The target is a DEAD/DEAH box helicase from Enterobacterales, possibly a single domain of it.

Target sequence: MDNIFDYTFEAYQKCAHQLIIDEPVGRDLLIQLIENKDKYSRELDHVLADLIESAGFYPYLLKERLHISSSAQKIRFENNRSLNIEGKVFHDEQKYLLDLINSNKNVIASAPTSFGKSLLIEEIVASMKYKNILIIQPTLALLDETRKKLSRYLDKYK

Starting minibinder sequence: DEEIEKILEDLAKEIIEIAKEQKGSGKVEFMAQRLKAKGEEYLVILVDIDLDKVDSYYKEFLKKN

The two are predicted to dock like this:
Amino acid sequence: MDNIFDYTFEAYQKCAHQLIIDEPVGRDLLIQLIENKDKYSRELDHVLADLIESAGFYPYLLKERLHISSSAQKIRFENNRSLNIEGKVFHDEQKYLLDLINSNKNVIASAPTSFGKSLLIEEIVASMKYKNILIIQPTLALLDETRKKLSRYLDKYK
Amino acid sequence: DEEIEKILEDLAKEIIEIAKEQKGSGKVEFMAQRLKAKGEEYLVILVDIDLDKVDSYYKEFLKKN
């Protein structure tokens, strides 16, 4: 007998990934997972419920930030690896903000951080997913640090 | 290049206005919005911007007039 737990985990992980990178496709996958629930391990039903909430709750849950059920944390750890800066793994807060930005959502974070906003900005620029990026910062030194190559994407604080 | 500067000014005003609606005053630590200017879409990012200082920066810009 195949290990249905591993099969279910991989399927839900794929759905979570698609919800981040291509929300319409991810939603279609989520609907398929719900309709085919009998084929999957019931031990992971709470992960499926978390995916449903994530797909519907992004605007309201920014305030709650990064607290997601323990099952969702495991899935998000696999997605926290940097795709564009080798050897780097983002913290949950950095990954969450990056995923929201990449999912075409408007993001406001009040997290006070020296936690590496520069790294987050660098990843956004390195991904080259965005045609035009305007960065507004209070000091030129901060701006120079985050912008090593892309003159078109750098802008100074007004 | 005046056209680019106007685009940047319009984008800065819009994101500052959005920030004021959500925070009112104080310092915006990180904000990212998708905004549109002259038919082009921009990802506009604010980093550590003090909303109370925005007017003084605008006055300095006007001096270049």
């Amino acid at each position: 007998m195949d290990n249905i737990f591993d099969y279910t985990f991989e399927a839900y992980q794929k759905c979570a990934h698609q919800l981040i990178i291509d929300e319409p496709v991810g939603r279609d996958l989520l609907i398929q997972l719900i309709e085919n629930k009998d084929k999957y391990s019931r031990e992971l039903d709470h992960v499926l419920a978390d995916l449903i909430e994530s797909a519907g709750f992004y605007p309201y849950l920014l305030k709650e930030r990064l607290h997601i059920s323990s099952s969702a944390q495991k899935i998000r750890f696999e997605n926290n690896r940097s795709l564009n800066i080798e050897g780097k793994v983002f913290h949950d807060e950095q990954k969450y903000l990056l995923d929201l930005i990449n999912s075409n959502k408007n993001v406001i974070a009040s997290a006070p951080t020296s936690f590496g906003k520069s790294l987050l900005i660098e990843e956004i620029v390195a991904s080259m997913k965005y045609k035009n990026i305007l960065i507004i910062q209070p000091t030129l030194a901060l701006l120079d640090e985050t912008r090593k190559k892309l003159s078109r994407y750098l802008d100074k604080y007004k | 290049d005046e056209e680019i500067e106007k685009i940047l000014e319009d984008l800065a005003k819009e994101i500052i206005e959005i920030a004021k609606e959500q925070k009112g005053s104080g310092k915006v630590e990180f904000m990212a919005q998708r905004l549109k200017a002259k038919g082009e879409e921009y990802l506009v990012i604010l980093v550590d911007i003090d909303l109370d200082k925005v007017d003084s920066y605008y006055k300095e810009f006007l001096k270049k007039n």

All structures and effects described here came from a structure prediction model, and real binding may differ.

The first mutant combined Glu29Asp in a binder loop, Gln33Phe in the first strand and Leu43Phe in the second. The starting design had no reliable placement on the target, so the old residues had no known partners. Predicted binding held steady. The mutant could not be placed either, and the starting sequence remained the working design.

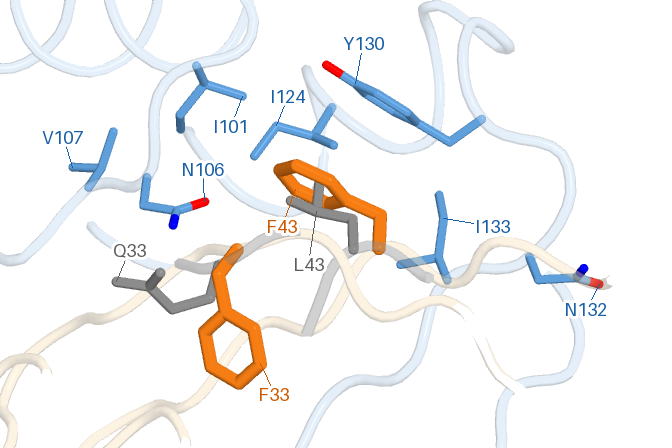
Leu43Phe and Gln33Phe near the target's Ile101, Asn106 and Tyr130, with old side chains gray, new ones orange and target residues blue. These views use one predicted model apiece and draw its polar contacts as dashes; the text goes by what most predictions agree on, which may be fewer bonds.

Glu14Gln and Gln22Glu moved a negative charge along the binder's first helix, between positions with no assignable contacts. In the model, binding stayed put. The position on the target remained uncertain, and neither swap was kept.

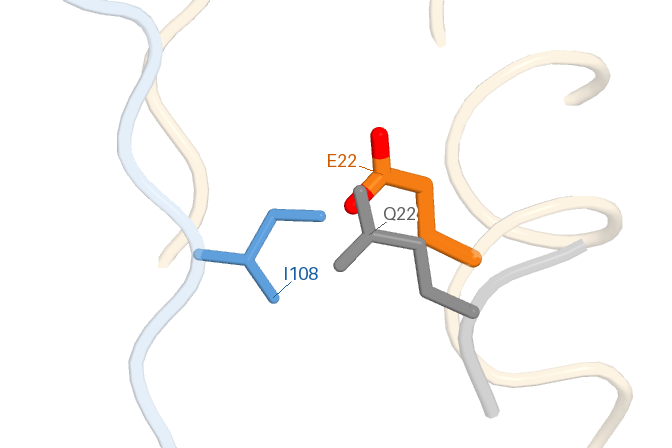
Gln22Glu beside the target's Ile108.

Glu29Pro and Gln33Gly returned to the loop and first strand, again without known partners. Upon these swaps, the complex was predicted to form about as readily. Proline restricts a backbone and glycine loosens it, but no definite binding mode emerged, and the pair was set aside.

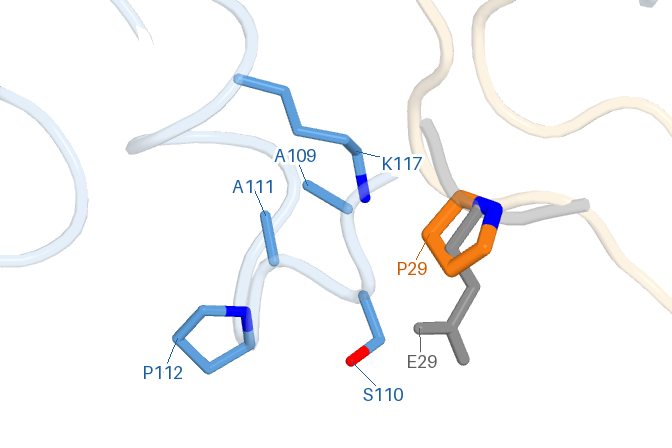
Glu29Pro near the target's Ala109 to Pro112 and Lys117.

Gln22Glu and Gln33Ala replaced unplaced glutamines in the first helix and first strand. Once they were in the sequence, expected affinity was essentially unchanged. The added charge and smaller side chain left the docking unresolved, and the working design stood.

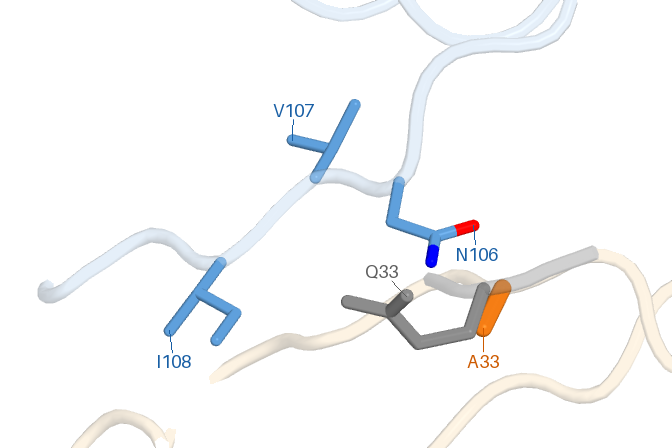
Gln33Ala beside the target's Asn106, Val107 and Ile108.

Leu8Glu and Leu11Gly removed leucines from the first helix, while Glu29Ile made the loop more hydrophobic. None of these positions had established contacts. The predicted verdict for binding was impairment, and the swaps were dropped. No trustworthy interface was available to explain this, though trading leucines for a charge and a glycine might have destabilized the helix.

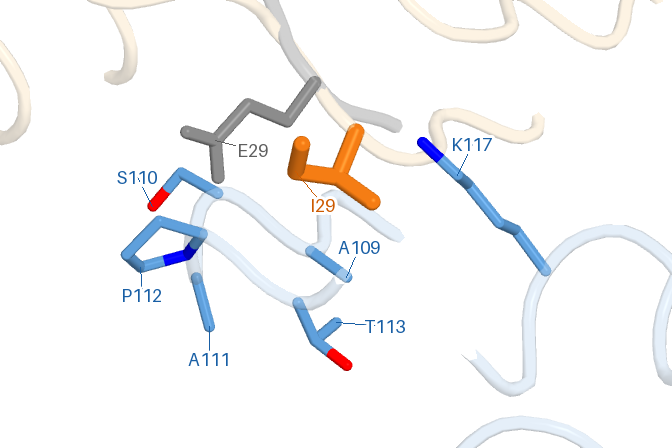
Glu29Ile near the target's Ala109 to Thr113 and Lys117.

Gln22Glu in the helix was next joined by Gln33Asn and Arg34Pro in the first strand, all still lacking known partners. For this mutant, computed binding was steady, and it was not kept. Proline usually suits strands poorly, but with neither design reliably docked, the tie said little about what position 34 tolerated.

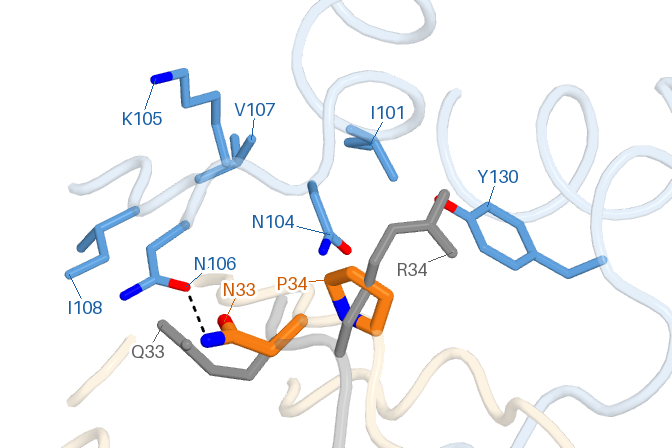
Arg34Pro and Gln33Asn near the target's Asn104 to Ile108 and Tyr130.

Ile45Leu reshaped a side chain in the second strand, and Tyr58His put a smaller, more polar ring in the third. What the old residues touched was unknown. Modelled binding stayed where it was. The binder still had no settled position, and the working design was retained.

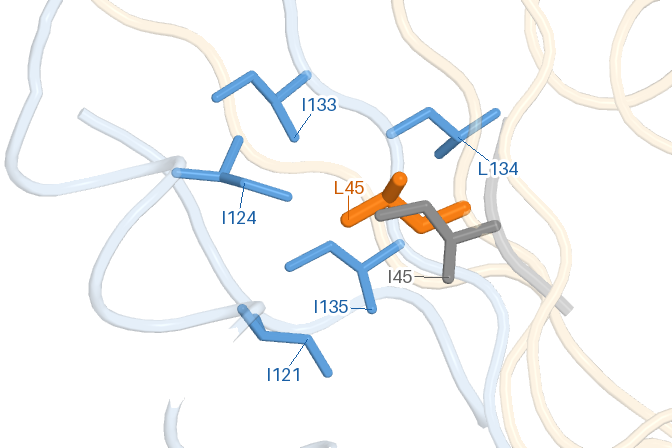
Ile45Leu near the target's Ile121, Ile124 and Ile133 to Ile135.

Glu41Tyr and Val44Leu enlarged second-strand residues whose contacts were likewise undefined. With these swaps, the complex was predicted to form less readily, and they were discarded. The mutant offered no dependable contacts to account for the decline.

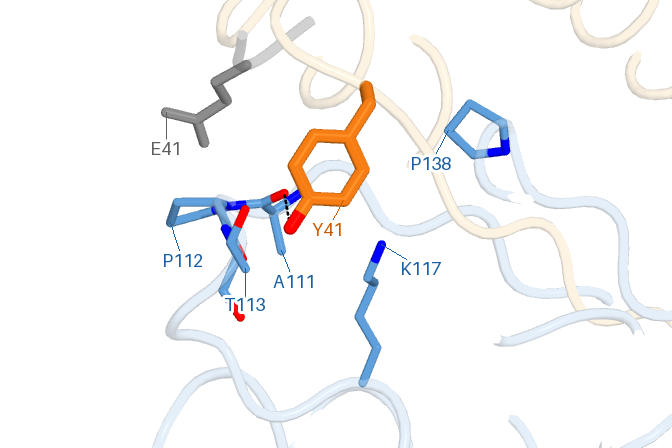
Glu41Tyr near the target's Pro112, Lys117 and Pro138, with the old binder superimposed on the new pose.

Ile15Ser in the first helix came with Lys53Arg and Tyr57Arg in the loop before the third strand. The old residues had no identifiable partners. Expected affinity was about the same afterward. These swaps to polar side chains left the placement just as uncertain and were not carried forward.

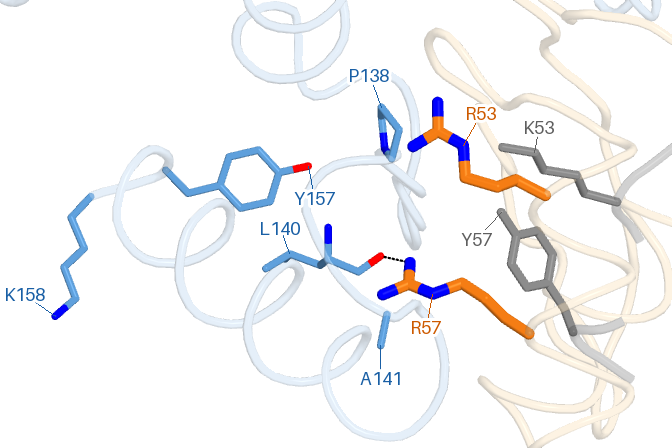
Tyr57Arg and Lys53Arg near the target's Pro138, Leu140, Tyr157 and Lys158.

Lys59Leu and Glu60Tyr replaced neighboring charged residues in the third strand, neither with defined contacts. The predicted verdict was a large improvement, and this mutant became the working design.

The binder now had a definite position. Leu59 packed against the target's Leu134 and Ile136. Tyr60 made a backbone hydrogen bond with the target's Ile135 and packed against that residue and the helical Leu143 and Arg147. Adjacent side chains in a strand point in opposite directions, so the pair could cover both faces of the target's hydrophobic strand. Burying charges there would probably have been costly, although the swaps arrived together and neither could be credited alone.

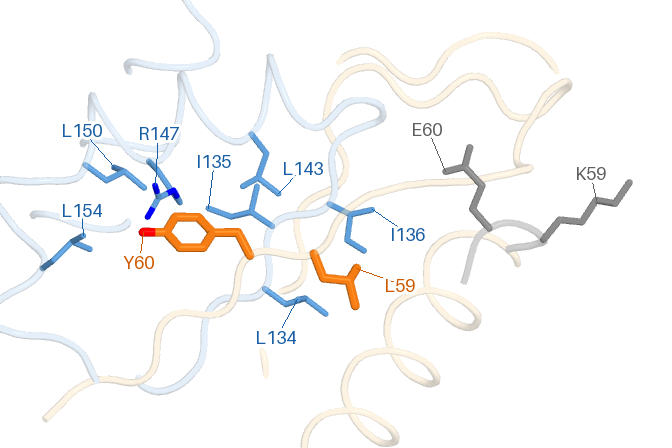
Glu60Tyr and Lys59Leu with the target's Leu134 to Ile136, Leu143 and Arg147, the old binder overlaid on the new pose.

Ile45Ala and Leu62Phe altered the second and third strands. Ile45 had packed on the target's Ile135 and made backbone hydrogen bonds with its Leu134 and Ile136. Leu62 had touched the target's Val125 and Tyr157, with a backbone bond to Ile133. For this pair, predicted binding was lower, and it was rejected.

The backbone bonds survived, and Phe62 additionally reached the target's Ile133, Ile135, Leu150 and Leu154. However, both Ala45 and the binder's Tyr60 lost their packing on the target's Ile135. Poorer coverage of that central residue may have outweighed the ring's extra reach.

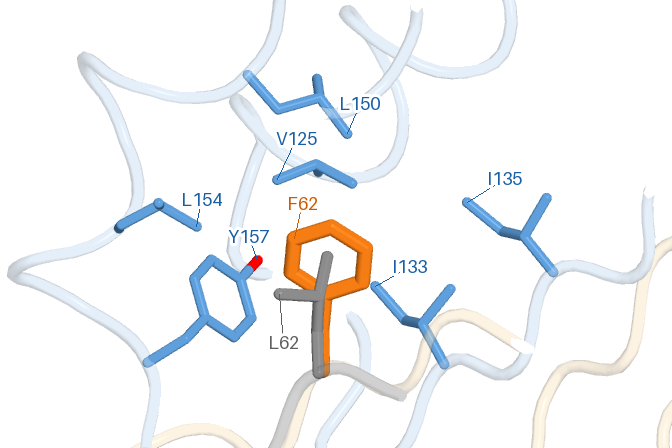
Leu62Phe among the target's Val125, Ile133, Ile135, Leu150, Leu154 and Tyr157.

Val47Ser came with Leu62Trp. Val47, in the second strand, had packed on the target's Lys117 and Gln137, while Leu62 had rested against its Val125 and Tyr157. Binding stayed put in the prediction, so the working design did too.

Ser47 left the target's Lys117 but hydrogen-bonded to its Gln137. Trp62 kept the leucine's partners and added the target's Leu150, Tyr153 and Leu154. There appeared to be room for a large ring, but either its extra contact brought little or the serine offset it.

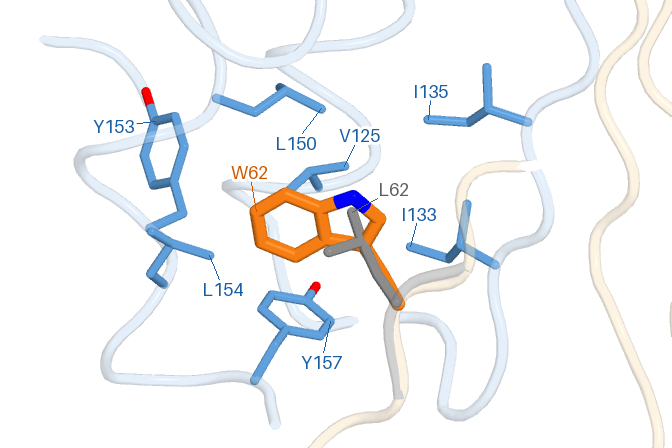
Leu62Trp among the target's Val125, Leu150, Tyr153, Leu154 and Tyr157.

Lys23Thr, Gln33Asn and Asn65Lys changed the first helix, first strand and binder's tail. Lys23 had touched the target's Ser110, Gln33 its Asn106, and Asn65 had made only a backbone bond with its Lys156. Upon these swaps, the complex was predicted to form more readily, and all were adopted into the working design.

Thr23 packed on the target's Ile108, and Asn33 stayed against its Asn106. Lys65 kept the backbone bond and lay along the target's Lys156, Tyr157 and Lys158, presumably using its hydrocarbon stem, since the charge was no natural match. The binder's Glu29 lost its salt bridge to the target's Lys117 and exchanged a bond with Ala109 for one with the Ala111 backbone. Added packing at the interface edges was a plausible reason for the gain, though no swap was isolated.

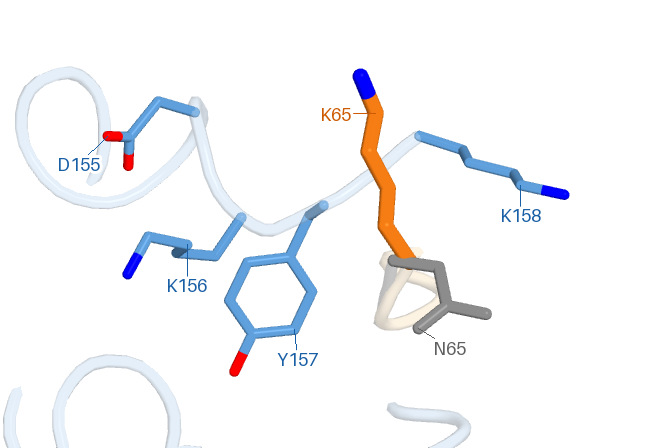
Asn65Lys beside the target's Asp155 to Lys158.

Asn33His, Ile45Trp and Lys64Val followed. Asn33 had touched the target's Asn106, and Ile45 its Ile135. Lys64, in the tail, had packed on the target's Met128, Lys131 and Tyr157 and hydrogen-bonded to the Met128 backbone. With these in the sequence, expected affinity was lower, and the mutant was abandoned.

His33 kept the same partner, and Trp45 extended to the target's Ile101 and Ile121. Meanwhile, the binder's Phe30 lost contact with the target's Ile101, and its Leu43 with Ile124, suggesting that the ring crowded its neighbors. Val64, short and nonpolar, lost the target's Met128 altogether. Either disruption could have contributed.

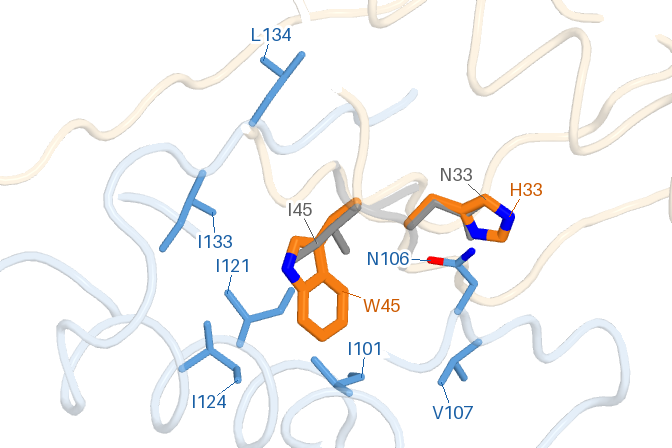
Ile45Trp and Asn33His near the target's Ile101, Asn106, Ile121 and Ile124.

Asn33Gln, Leu43Phe and Asp48Glu each enlarged a side chain. Asn33 had contacted the target's Asn106, and Leu43 its Ile101, Ile124 and Tyr130. Asp48, in a loop, had formed a salt bridge with the target's Lys117 and touched its Pro138. The predicted verdict was severe impairment, and none was kept.

Gln33 and Phe43 retained the old partners, while Glu48 preserved the salt bridge and added packing on the target's Lys117 and Leu142. The binder's Arg34 lost a bond to the target's Asn106 but gained one to Tyr130. These contacts did not explain so large a fall, though extra bulk may have strained a snug fit.

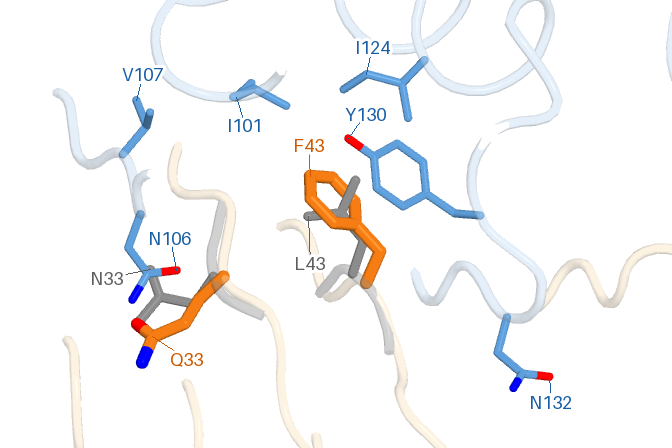
Leu43Phe and Asn33Gln near the target's Ile101, Asn106, Ile124 and Tyr130.

Leu62Gly, Lys64Arg and Lys65Met reworked the binder's C-terminal end. Leu62 had covered the target's Val125 and Tyr157, Lys64 had reached its Met128, Lys131 and Tyr157, and Lys65 had lain along Lys156 to Lys158. Computed binding was lower for this mutant, so the working design was unchanged.

Arg64 and Met65 reproduced the lysines' contacts, but Gly62 kept only its backbone bond. The binder's Glu40 also lost its salt bridge to the target's Lys131, which now sat near the like-charged binder Lys63. Lost hydrophobic packing, a floppier strand and charge repulsion were all possible causes.

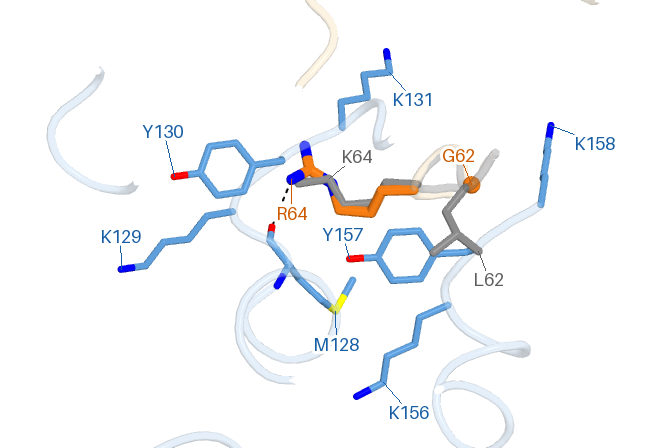
Lys64Arg and Leu62Gly near the target's Met128 to Lys131 and Lys156 to Lys158.

Ile15Ser, Ile49Thr and Tyr57Ser introduced small polar side chains around the target's Ile136. Ile15, in the helix, had only grazed it. The loop residues Ile49 and Tyr57 had packed against it, with Ile49 also touching the target's Gln137 and Pro138. Predicted binding went down, and the swaps were left out.

Ser15 had no persistent contact, and Thr49 and Ser57 merely brushed the target. The binder's Ile45 and Leu59 also lost packing on the target's Ile135 and Leu134, respectively. Thinning the hydrophobic cover probably loosened the fit along this strand.

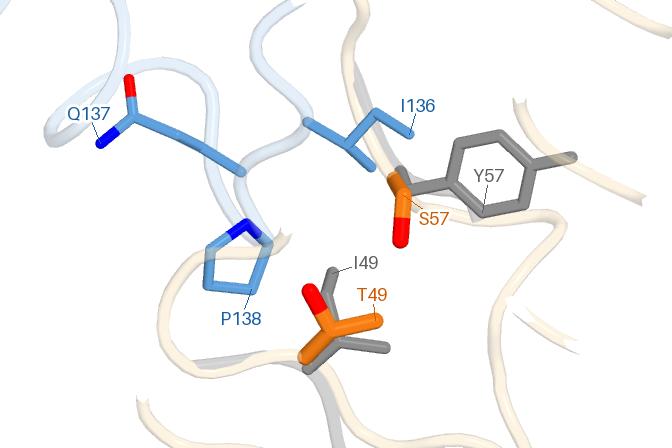
Ile49Thr and Tyr57Ser beside the target's Ile136, Gln137 and Pro138.

The best design overall carried Lys23Thr, Gln33Asn, Lys59Leu, Glu60Tyr and Asn65Lys. Its predicted binding was far better than that of the start, and its interface was modelled with confidence.

Final sequence: DEEIEKILEDLAKEIIEIAKEQTGSGKVEFMANRLKAKGEEYLVILVDIDLDKVDSYYLYFLKKK

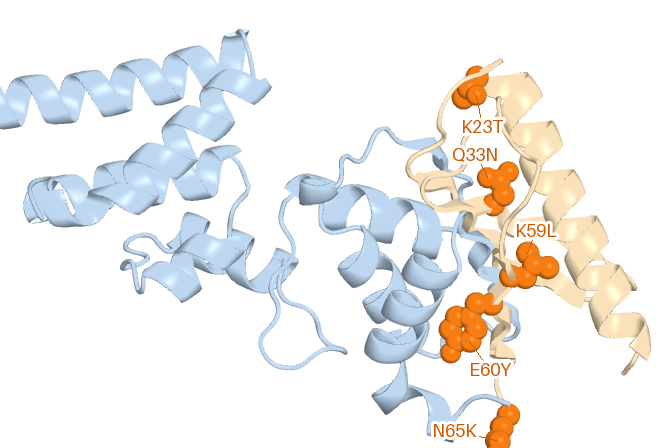
The final complex, with the target pale blue, the binder pale orange and side chains that differ from the start as orange spheres.

The predictions favored a binder that flanked the target's Asn132 to Gln137 stretch with its second and third strands, pairing backbone to backbone, while its first strand paired with the target's Val107 and Ala109. Hydrophobic side chains carried the center. Binder Leu59 and Tyr60 covered opposite faces of the target's strand, Ile45 met its Ile135, and Ile49 and Tyr57 covered its Ile136. Binder Phe30 and Leu43 packed around the target's Ile101, and position 62 suited leucine, with larger rings bringing no demonstrated benefit.

At the edges, the predictions favored the combination of Thr23, Asn33 and a long side chain at binder position 65. The best design also had a long hydrogen-bond donor at 64, and the acidic Glu40 and Asp48 facing the target's Lys131 and Lys117. The things to avoid, all judged from combined swaps, were the original charged pair at binder positions 59 and 60, extra bulk at 43 or 45, and small side chains at 45, 49, 57 or 62.